# Minibinder interface with the bacterial mRNA interferase YafQ

Target sequence, YafQ: MCGLEYSSQFKKDFKKITKMPITDVIEVCGIISELQKSNSLAAKYVDHNLSGNWLGFKDCHIKPDLVLIYKVDSNTLKLARIGSHSDLFN

Starting minibinder, 73 residues: QPSEAYRRDVLELARAYAKVFGIESLQEALDAVATLYRMWREVLELSREEADALLEDFFRRFKEKHAEKLARQ

Here is the predicted structure of the unmutated complex.
Amino acid sequence: MCGLEYSSQFKKDFKKITKMPITDVIEVCGIISELQKSNSLAAKYVDHNLSGNWLGFKDCHIKPDLVLIYKVDSNTLKLARIGSHSDLFN
Amino acid sequence: QPSEAYRRDVLELARAYAKVFGIESLQEALDAVATLYRMWREVLELSREEADALLEDFFRRFKEKHAEKLARQ
């Protein structure tokens, strides 16, 4: 199981999303746990590689407008951002 | 060490979550709820008492919101 790291910005992002419906927050944490176990995500989460400024990171959609940006590096899951598309890519 | 309330609330919330959302693996649901608690403790830096209380509150609200689905046989 991968270790877990998160940026200071992710901490701020996560504080915001804890105000979302409880089922959405549990689903976010379910995705994080699957990624820590090195499991593939279900197709509905549209997991894909990013480019440009986010080269080396991946993006998945817990909901259509709830995005997790992360990277797996060696044996570590690095959580970069979580939030709406406009918050993360604006 | 983990409190009795924590163990009970994690299991009950995970069972309810799995039933409402059709999660086939109870272990997968348990992992999700346990991760939620860890994120509260580590990322939000809640105390054990704060995280335990929040977990209990989450489960209560979850049951209220999904009462019909949870009552289904």

The site on YafQ comprises strand residues Leu4 and Tyr6 and helical surfaces from Phe10 to Thr18 and from Ile22 to Lys37. Binder helix 2 lies across target Phe10, Phe14, Cys29 and Ile32, while helices 1 and 3 meet target Ile22, Thr23 and Ile26.

All structures and binding effects here are computed, not measured. Mutations always refer to the binder. Each variant is built on and compared with the current lead, initially the starting design.

## Around target Ile22, Ile26 and Gly30

L13M+R61V changes Leu13, which rests on target Ile26, and Arg61, which lies against target Ile22. Should these mutations be made, recognition of the target is predicted to continue much as before, so the lead is unchanged. Met13 only grazes Ile26, and Val61 has no lasting contact with YafQ, suggesting that neither original contact is essential.

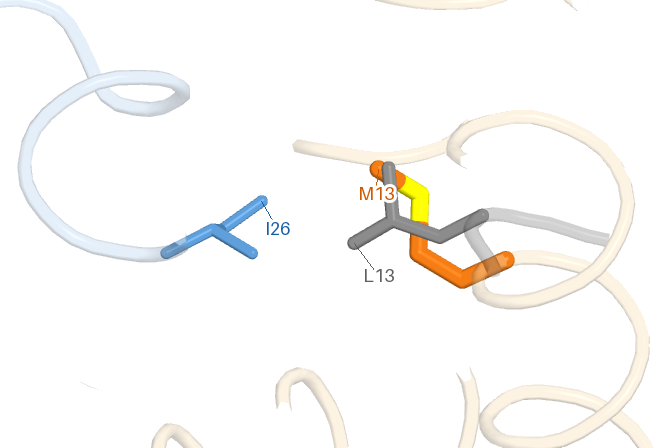
L13M beside target Ile26, with the old side chain gray, the new one orange and target residues blue. The close-ups each come from a single predicted structure, whose polar contacts are dashed; the text goes by what most predictions agree on, which may be fewer bonds.

A32M+E45D replaces Ala32, which skims target Ile26, Cys29 and Gly30, and Glu45, a loop residue salt-bridged to target Lys11. This variant is expected to bind more weakly than the current lead and is set aside. Met32 packs against Ile26 and Gly30, and Asp45 keeps the salt bridge. The contacts do not explain the loss, though a long side chain may be hard to fit so close to the target helix.

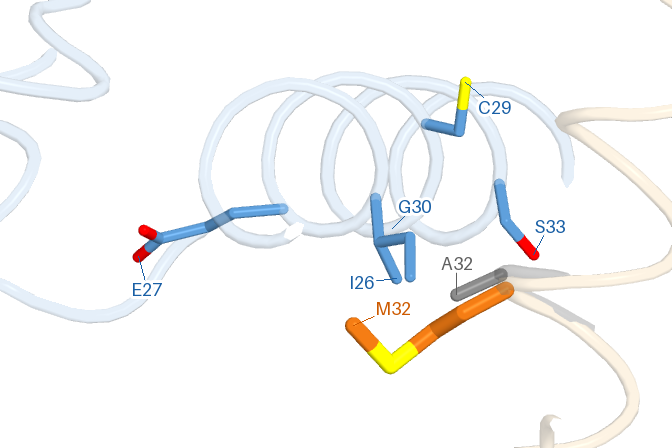
A32M with target Ile26, Glu27, Cys29, Gly30 and Ser33.

F58W enlarges the helix 3 ring that sits against target Ile22. The modelled interface is better than that of the current lead, and F58W is carried forward. Trp58 keeps Ile22 and also reaches target Val25, although binder Phe62 loses its own contact with Ile22. The broader indole probably covers this hydrophobic patch more fully.

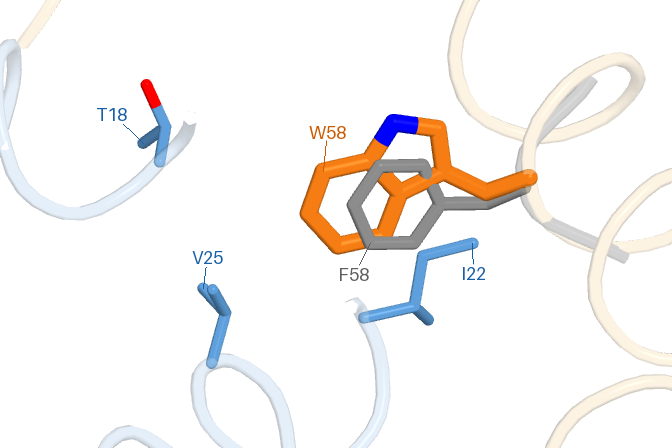
F58W with target Thr18, Ile22 and Val25.

A32Y+W40Y alters two residues with only glancing contacts: Ala32 near target Ile26, Cys29 and Gly30, and Trp40 near target Thr18. With the binder so modified, predicted affinity falls sharply, and the pair is dropped. Tyr32 meets target Gly30, Ser33 and Glu34, and Tyr40 meets Thr18, but binder Trp58 and Arg61 lose target Val25 and Ile22, respectively. Bulk at position 32 may lever helix 3 away from its patch.

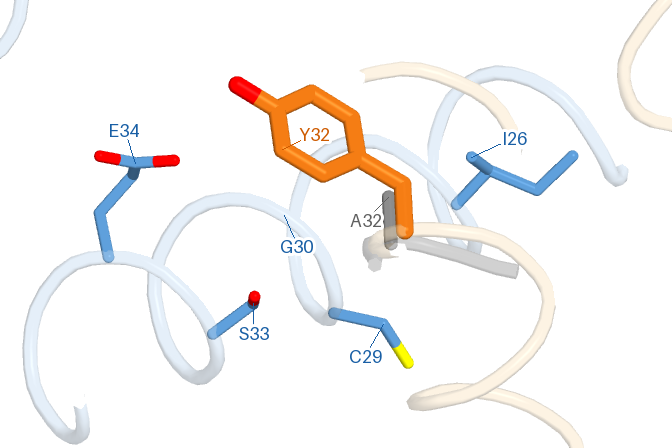
A32Y with target Ile26, Cys29, Gly30, Ser33 and Glu34.

## Along binder helix 2

T35S+M39R replaces Thr35, which contacts target Cys29 and Ile32, and Met39, which contacts target Phe10 and Phe14. The pair seems to hurt predicted binding badly and is not kept. Ser35 makes no stable contact, while Arg39 leaves the phenylalanines to lie on Cys29 and hydrogen-bond to target Ser33 and Gln36. The binder shifts, and its Asp31 loses a salt bridge to target Lys37. A charge probably suits the aromatic patch poorly, though the missing threonine methyl may also matter.

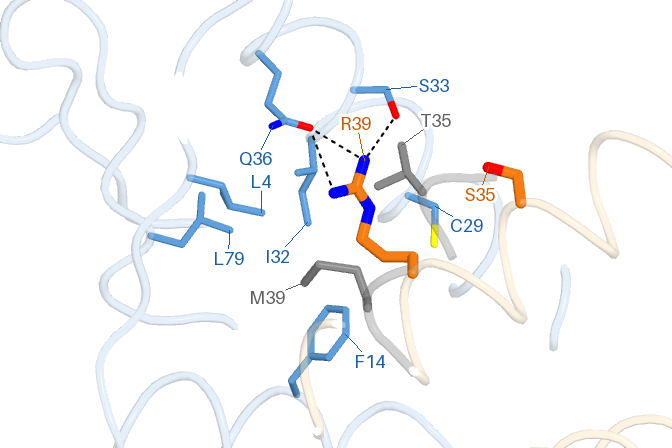
T35S+M39R with target residues including Phe14, Cys29, Ile32, Ser33 and Gln36.

E28H+M39L changes Glu28, which sits near the like-charged target Glu34, and Met39 on target Phe10 and Phe14. The computed outcome is improved engagement, and this variant becomes the current lead. His28 packs against target Gly30 and Glu34 and hydrogen-bonds to the latter, while Leu39 contacts target Tyr6 and Phe14. Binder Arg38 gains target Leu4, and binder Glu42 trades a backbone hydrogen bond to Tyr6 for side-chain bonding and packing, though the salt bridge to target Lys11 goes. Relieved repulsion, a better fit beside the strand, or both could be responsible.

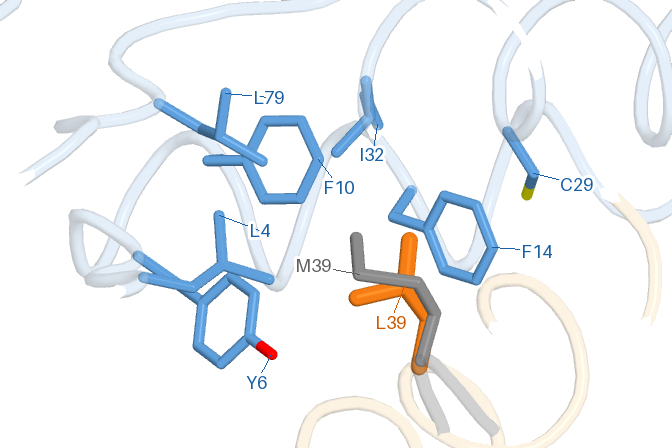
M39L with target residues including Leu4, Tyr6, Phe10 and Phe14.

H28N+V43I replaces His28, on target Gly30 and Glu34, and Val43, nestled among target Tyr6, Lys11 and Phe14. Should both be changed, recognition is predicted to deteriorate greatly, so the current lead stands. Asn28 loses the hydrogen bond and merely brushes target Glu34 and Lys37, whereas Ile43 adds target Phe10 and Lys15. The extra contacts may reflect crowding of a space that valine already fills, but the two mutations cannot be separated.

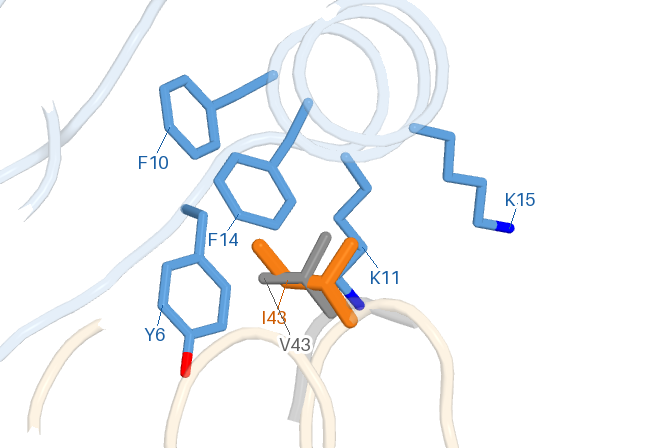
V43I with target Tyr6, Phe10, Lys11, Phe14 and Lys15.

E42A+V43A shortens Glu42, which packs against and hydrogen-bonds to target Tyr6, and Val43, which touches target Tyr6, Lys11 and Phe14. The variant is expected to bind far more weakly than the current lead and is discarded. Ala42 still touches Tyr6 without the hydrogen bond, Ala43 no longer reaches Tyr6, and binder Leu44 loses Phe14. The alanines probably leave this aromatic surface poorly covered.

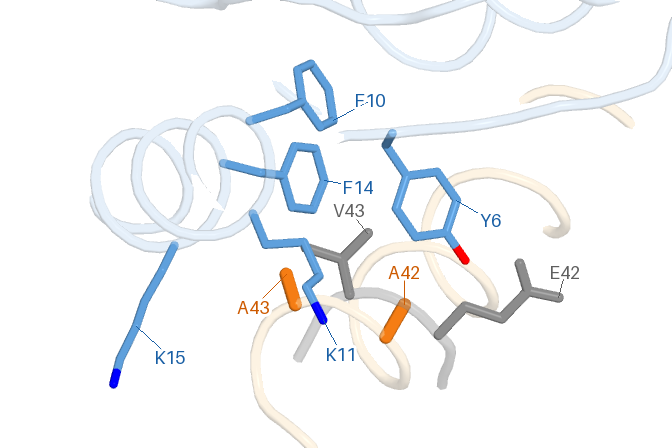
E42A+V43A with target Tyr6, Phe10, Lys11, Phe14 and Lys15.

## The target helix from Ile22 to Lys37

Y17K+W58K puts lysines in place of Tyr17, now on target Thr23 and Ile26, and Trp58, on target Ile22 and Val25. The modelled interface is far worse than that of the current lead, which is retained. Lys17 has no steady partner. Lys58 keeps Ile22 and hydrogen-bonds to the backbone of target Thr18 and Met20, but gives up Val25. Those bonds apparently cannot repay the loss of aromatic packing on a largely nonpolar surface.

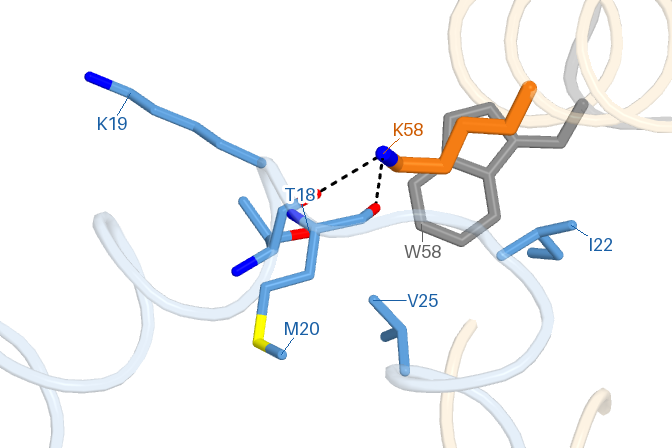
W58K with target Thr18, Lys19, Met20, Ile22 and Val25.

H28R+F62N exchanges His28, on target Gly30 and Glu34, and Phe62, on target Thr23. Through these mutations predicted affinity falls steeply, and neither is kept. Arg28 hardly reaches Glu34 despite its complementary charge, and Asn62 makes no lasting contact. Binder Leu13, Tyr17 and Trp58 also lose contacts, although Trp58 picks up target Ile26. Phe62 may help organize this hydrophobic cluster, but its effect is not isolated.

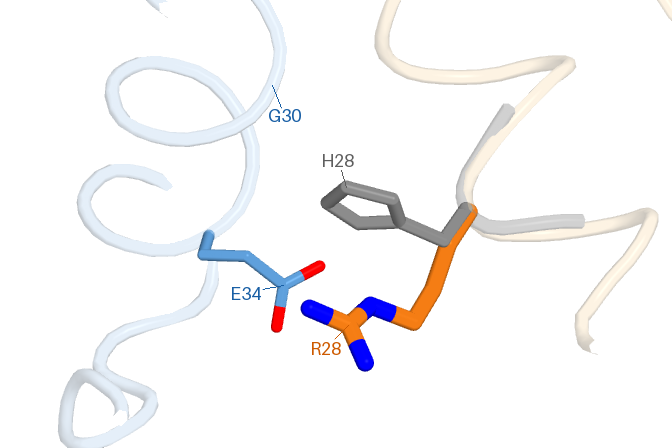
H28R with target Gly30 and Glu34.

D31N+V33E changes Asp31, salt-bridged to target Lys37, and Val33, at the edge of target Ile26. The pair appears to damage computed binding severely and is left behind. Asn31 only skims target Ser33 and Lys37, and Glu33 remains marginal to Ile26. Losing the ion pair and placing a carboxylate beside a hydrophobic patch are both plausible costs.

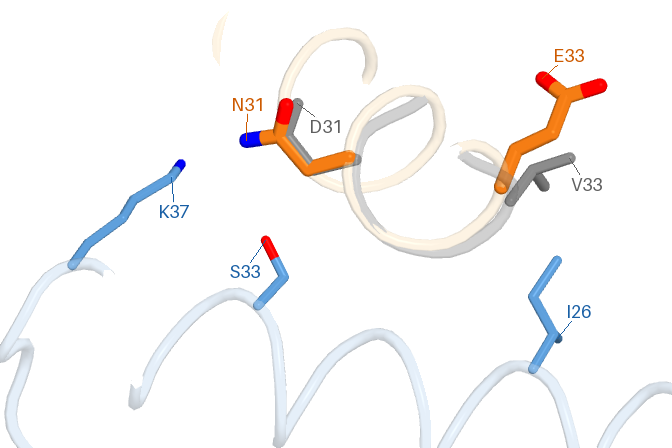
D31N+V33E with target Ile26, Ser33 and Lys37.

## The rim near target Thr23

K65E reverses the charge of Lys65, a helix 3 residue with no regular target contact. The predicted outcome is essentially no change in engagement, so the current lead stays. Glu65 finds no partner on YafQ either, which probably explains why its charge matters little.

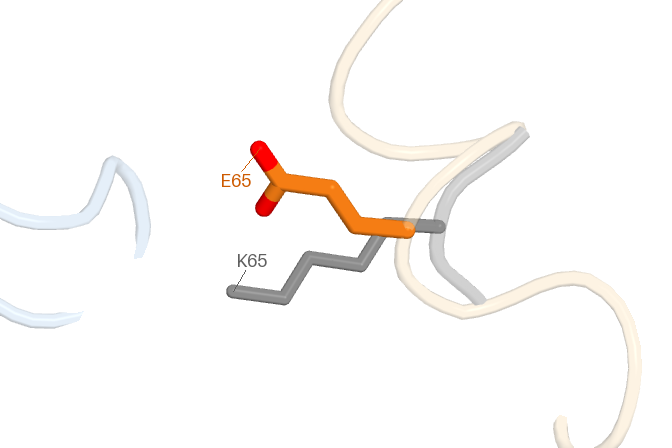
K65E, with no target residue close enough to be drawn.

F21M+K65E combines that reversal at the unengaged Lys65 with replacement of Phe21, which rests on target Thr23. Should both be made, recognition is predicted to improve, and both pass into the current lead. Met21 keeps Thr23, Glu65 grazes target Ile22, and binder Val33 and Phe62 settle onto target Ile26 and Ile22, respectively. Since K65E alone is neutral, F21M is the likelier cause, perhaps because a flexible side chain lets its neighbors sit closer to the target.

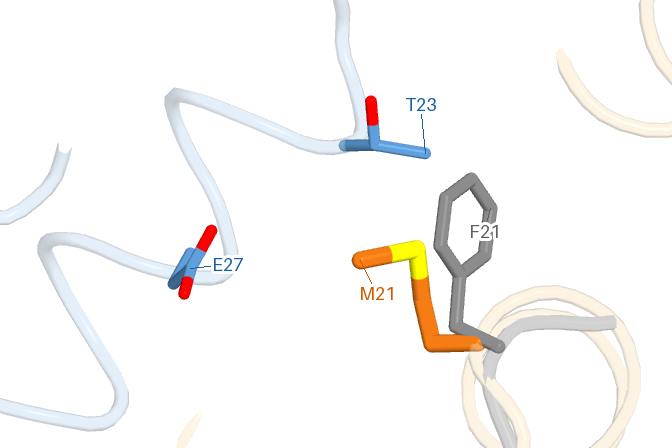
F21M with target Thr23 and Glu27.

## Target Glu34, Gly30 and the strand

E12A+H28E changes Glu12, which has no steady target contact, and His28, which lies on target Gly30 and hydrogen-bonds to target Glu34. The variant is expected to bind on par with the current lead and is not adopted. Ala12 stays out of the interface, and Glu28 again faces a like charge. Unless E12A compensates, the histidine contributes little, which points toward M39L, V43I and F62N as the main influences in the earlier pairs involving position 28.

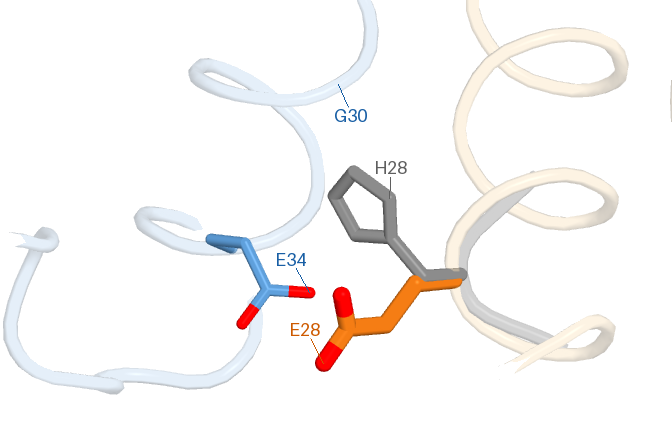
H28E with target Gly30 and Glu34.

R38Q replaces the arginine that leans on target Leu4. The modelled interface is about equal to that of the current lead, which keeps Arg38. Gln38 only brushes target Leu4 and Tyr6, so neither close packing nor positive charge seems necessary here.

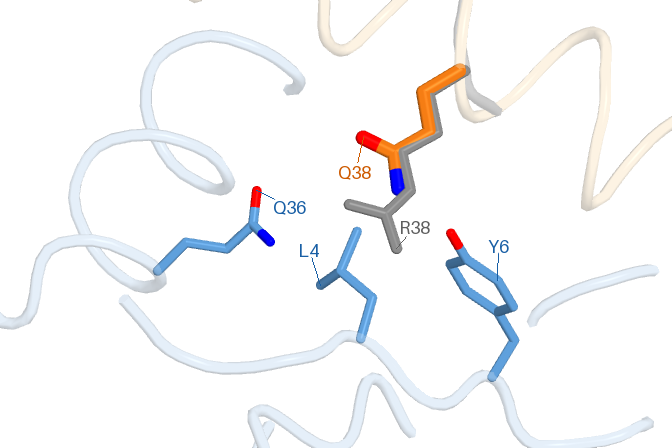
R38Q with target Leu4, Tyr6 and Gln36.

A32I+R38M alters Ala32, in light contact with target Ile26, Cys29, Gly30 and Ser33, and Arg38 on target Leu4. With this modification predicted affinity drops a long way, and the variant is set aside. Met38 retains Leu4, and Ile32 presses on Ile26, Cys29 and Gly30. Despite some gains elsewhere, binder Leu13, Tyr17 and His28 lose packing on target Ile26, Thr23 and Gly30, respectively. Because position 38 tolerates glutamine, the likelier cause is the branched isoleucine wedging the helices apart.

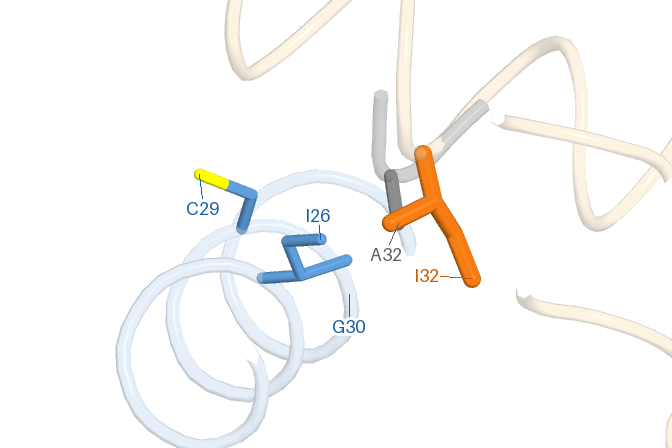
A32I with target Ile26, Cys29 and Gly30.

A32S+E42Y changes the same lightly engaged Ala32, along with Glu42, which packs against and hydrogen-bonds to target Tyr6. The pair seems not to matter for predicted binding, and the current lead remains. Ser32 skims the target much as alanine does. Tyr42 stays on Tyr6 and forms hydrogen bonds involving backbone atoms with it and target Leu4, while binder Arg38 and Leu39 lose their strand contacts. Serine is probably small enough to fit, and the changes along the strand may cancel.

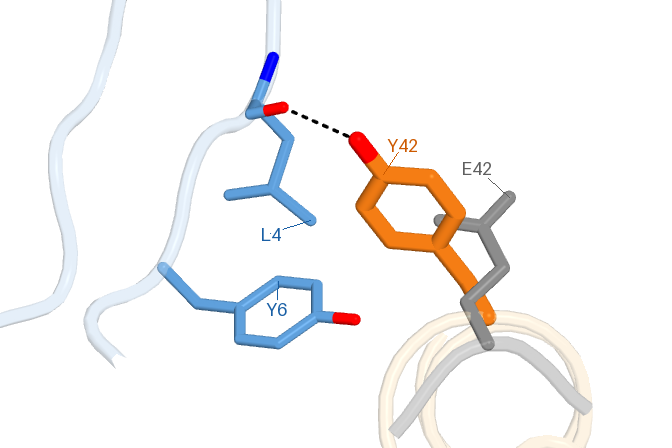
E42Y with target Leu4 and Tyr6.

## Target Ile26 and Cys29

Y17L+L36A replaces Tyr17, which spans target Thr23 and Ile26, and Leu36, which sits on target Cys29. The computed outcome for engagement is a loss, and neither mutation is kept. Leu17 holds only Ile26, and Ala36 still touches Cys29. Around Ile26, binder Met21 and Trp58 gain contact as Leu13 and Val33 lose it. The smaller side chains probably fill the interface less well, though either could be responsible.

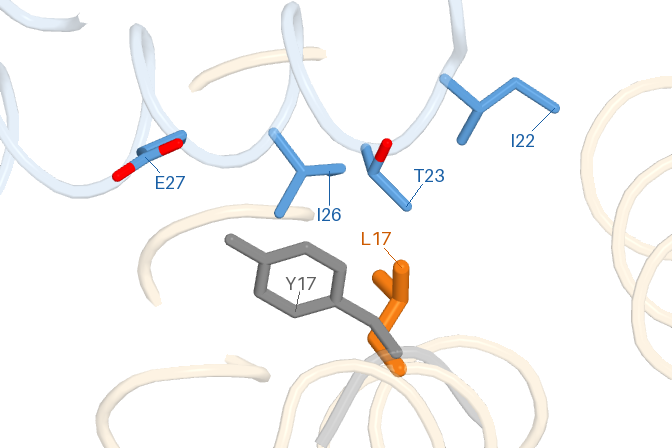
Y17L with target Ile22, Thr23, Ile26 and Glu27.

## The whole interface

The best design of the series carries F21M+E28H+M39L+F58W+K65E. It is predicted to bind far better than the start, and its interface is modelled with confidence.

Final sequence: QPSEAYRRDVLELARAYAKVMGIESLQHALDAVATLYRLWREVLELSREEADALLEDWFRRFKEEHAEKLARQ

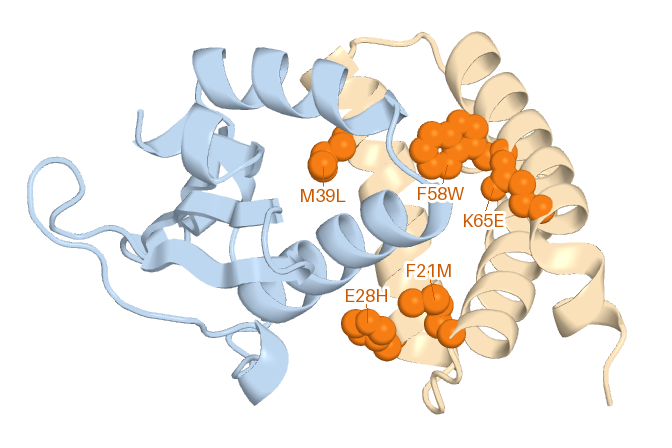
The final complex, with YafQ pale blue, the binder pale orange and side chains that differ from the start as orange spheres.

The predictions favor close hydrophobic coverage of two patches on YafQ. Target Ile22, Thr23, Val25 and Ile26 are covered by binder Tyr17, Met21, Trp58 and Phe62, supported by Leu13 and Val33. Tryptophan at 58 is the one gain shown by a single mutation, and methionine at 21 is the next best supported. The aromatic patch around target Tyr6 and Phe14 suits medium aliphatic side chains, namely binder Leu39, Val43 and Leu44, beside a residue at 42 that can both pack and hydrogen-bond, such as glutamate or tyrosine.

Along the rest of helix 2, the favored designs keep Thr35 and Leu36 on target Cys29, a small alanine or serine at 32 opposite target Gly30, and Asp31 paired with target Lys37. Binder positions 12, 38, 61 and 65 appear more permissive, and 28 seems to accept histidine or glutamate.

The cautions all come from paired mutations, so individual blame is uncertain. The predictions disfavor bulk at binder position 32, either enlarging or trimming Val43, shrinking Tyr17 and Leu36 together, neutralizing Asp31, and placing charged or strongly polar side chains at 17, 33, 39, 58 or 62.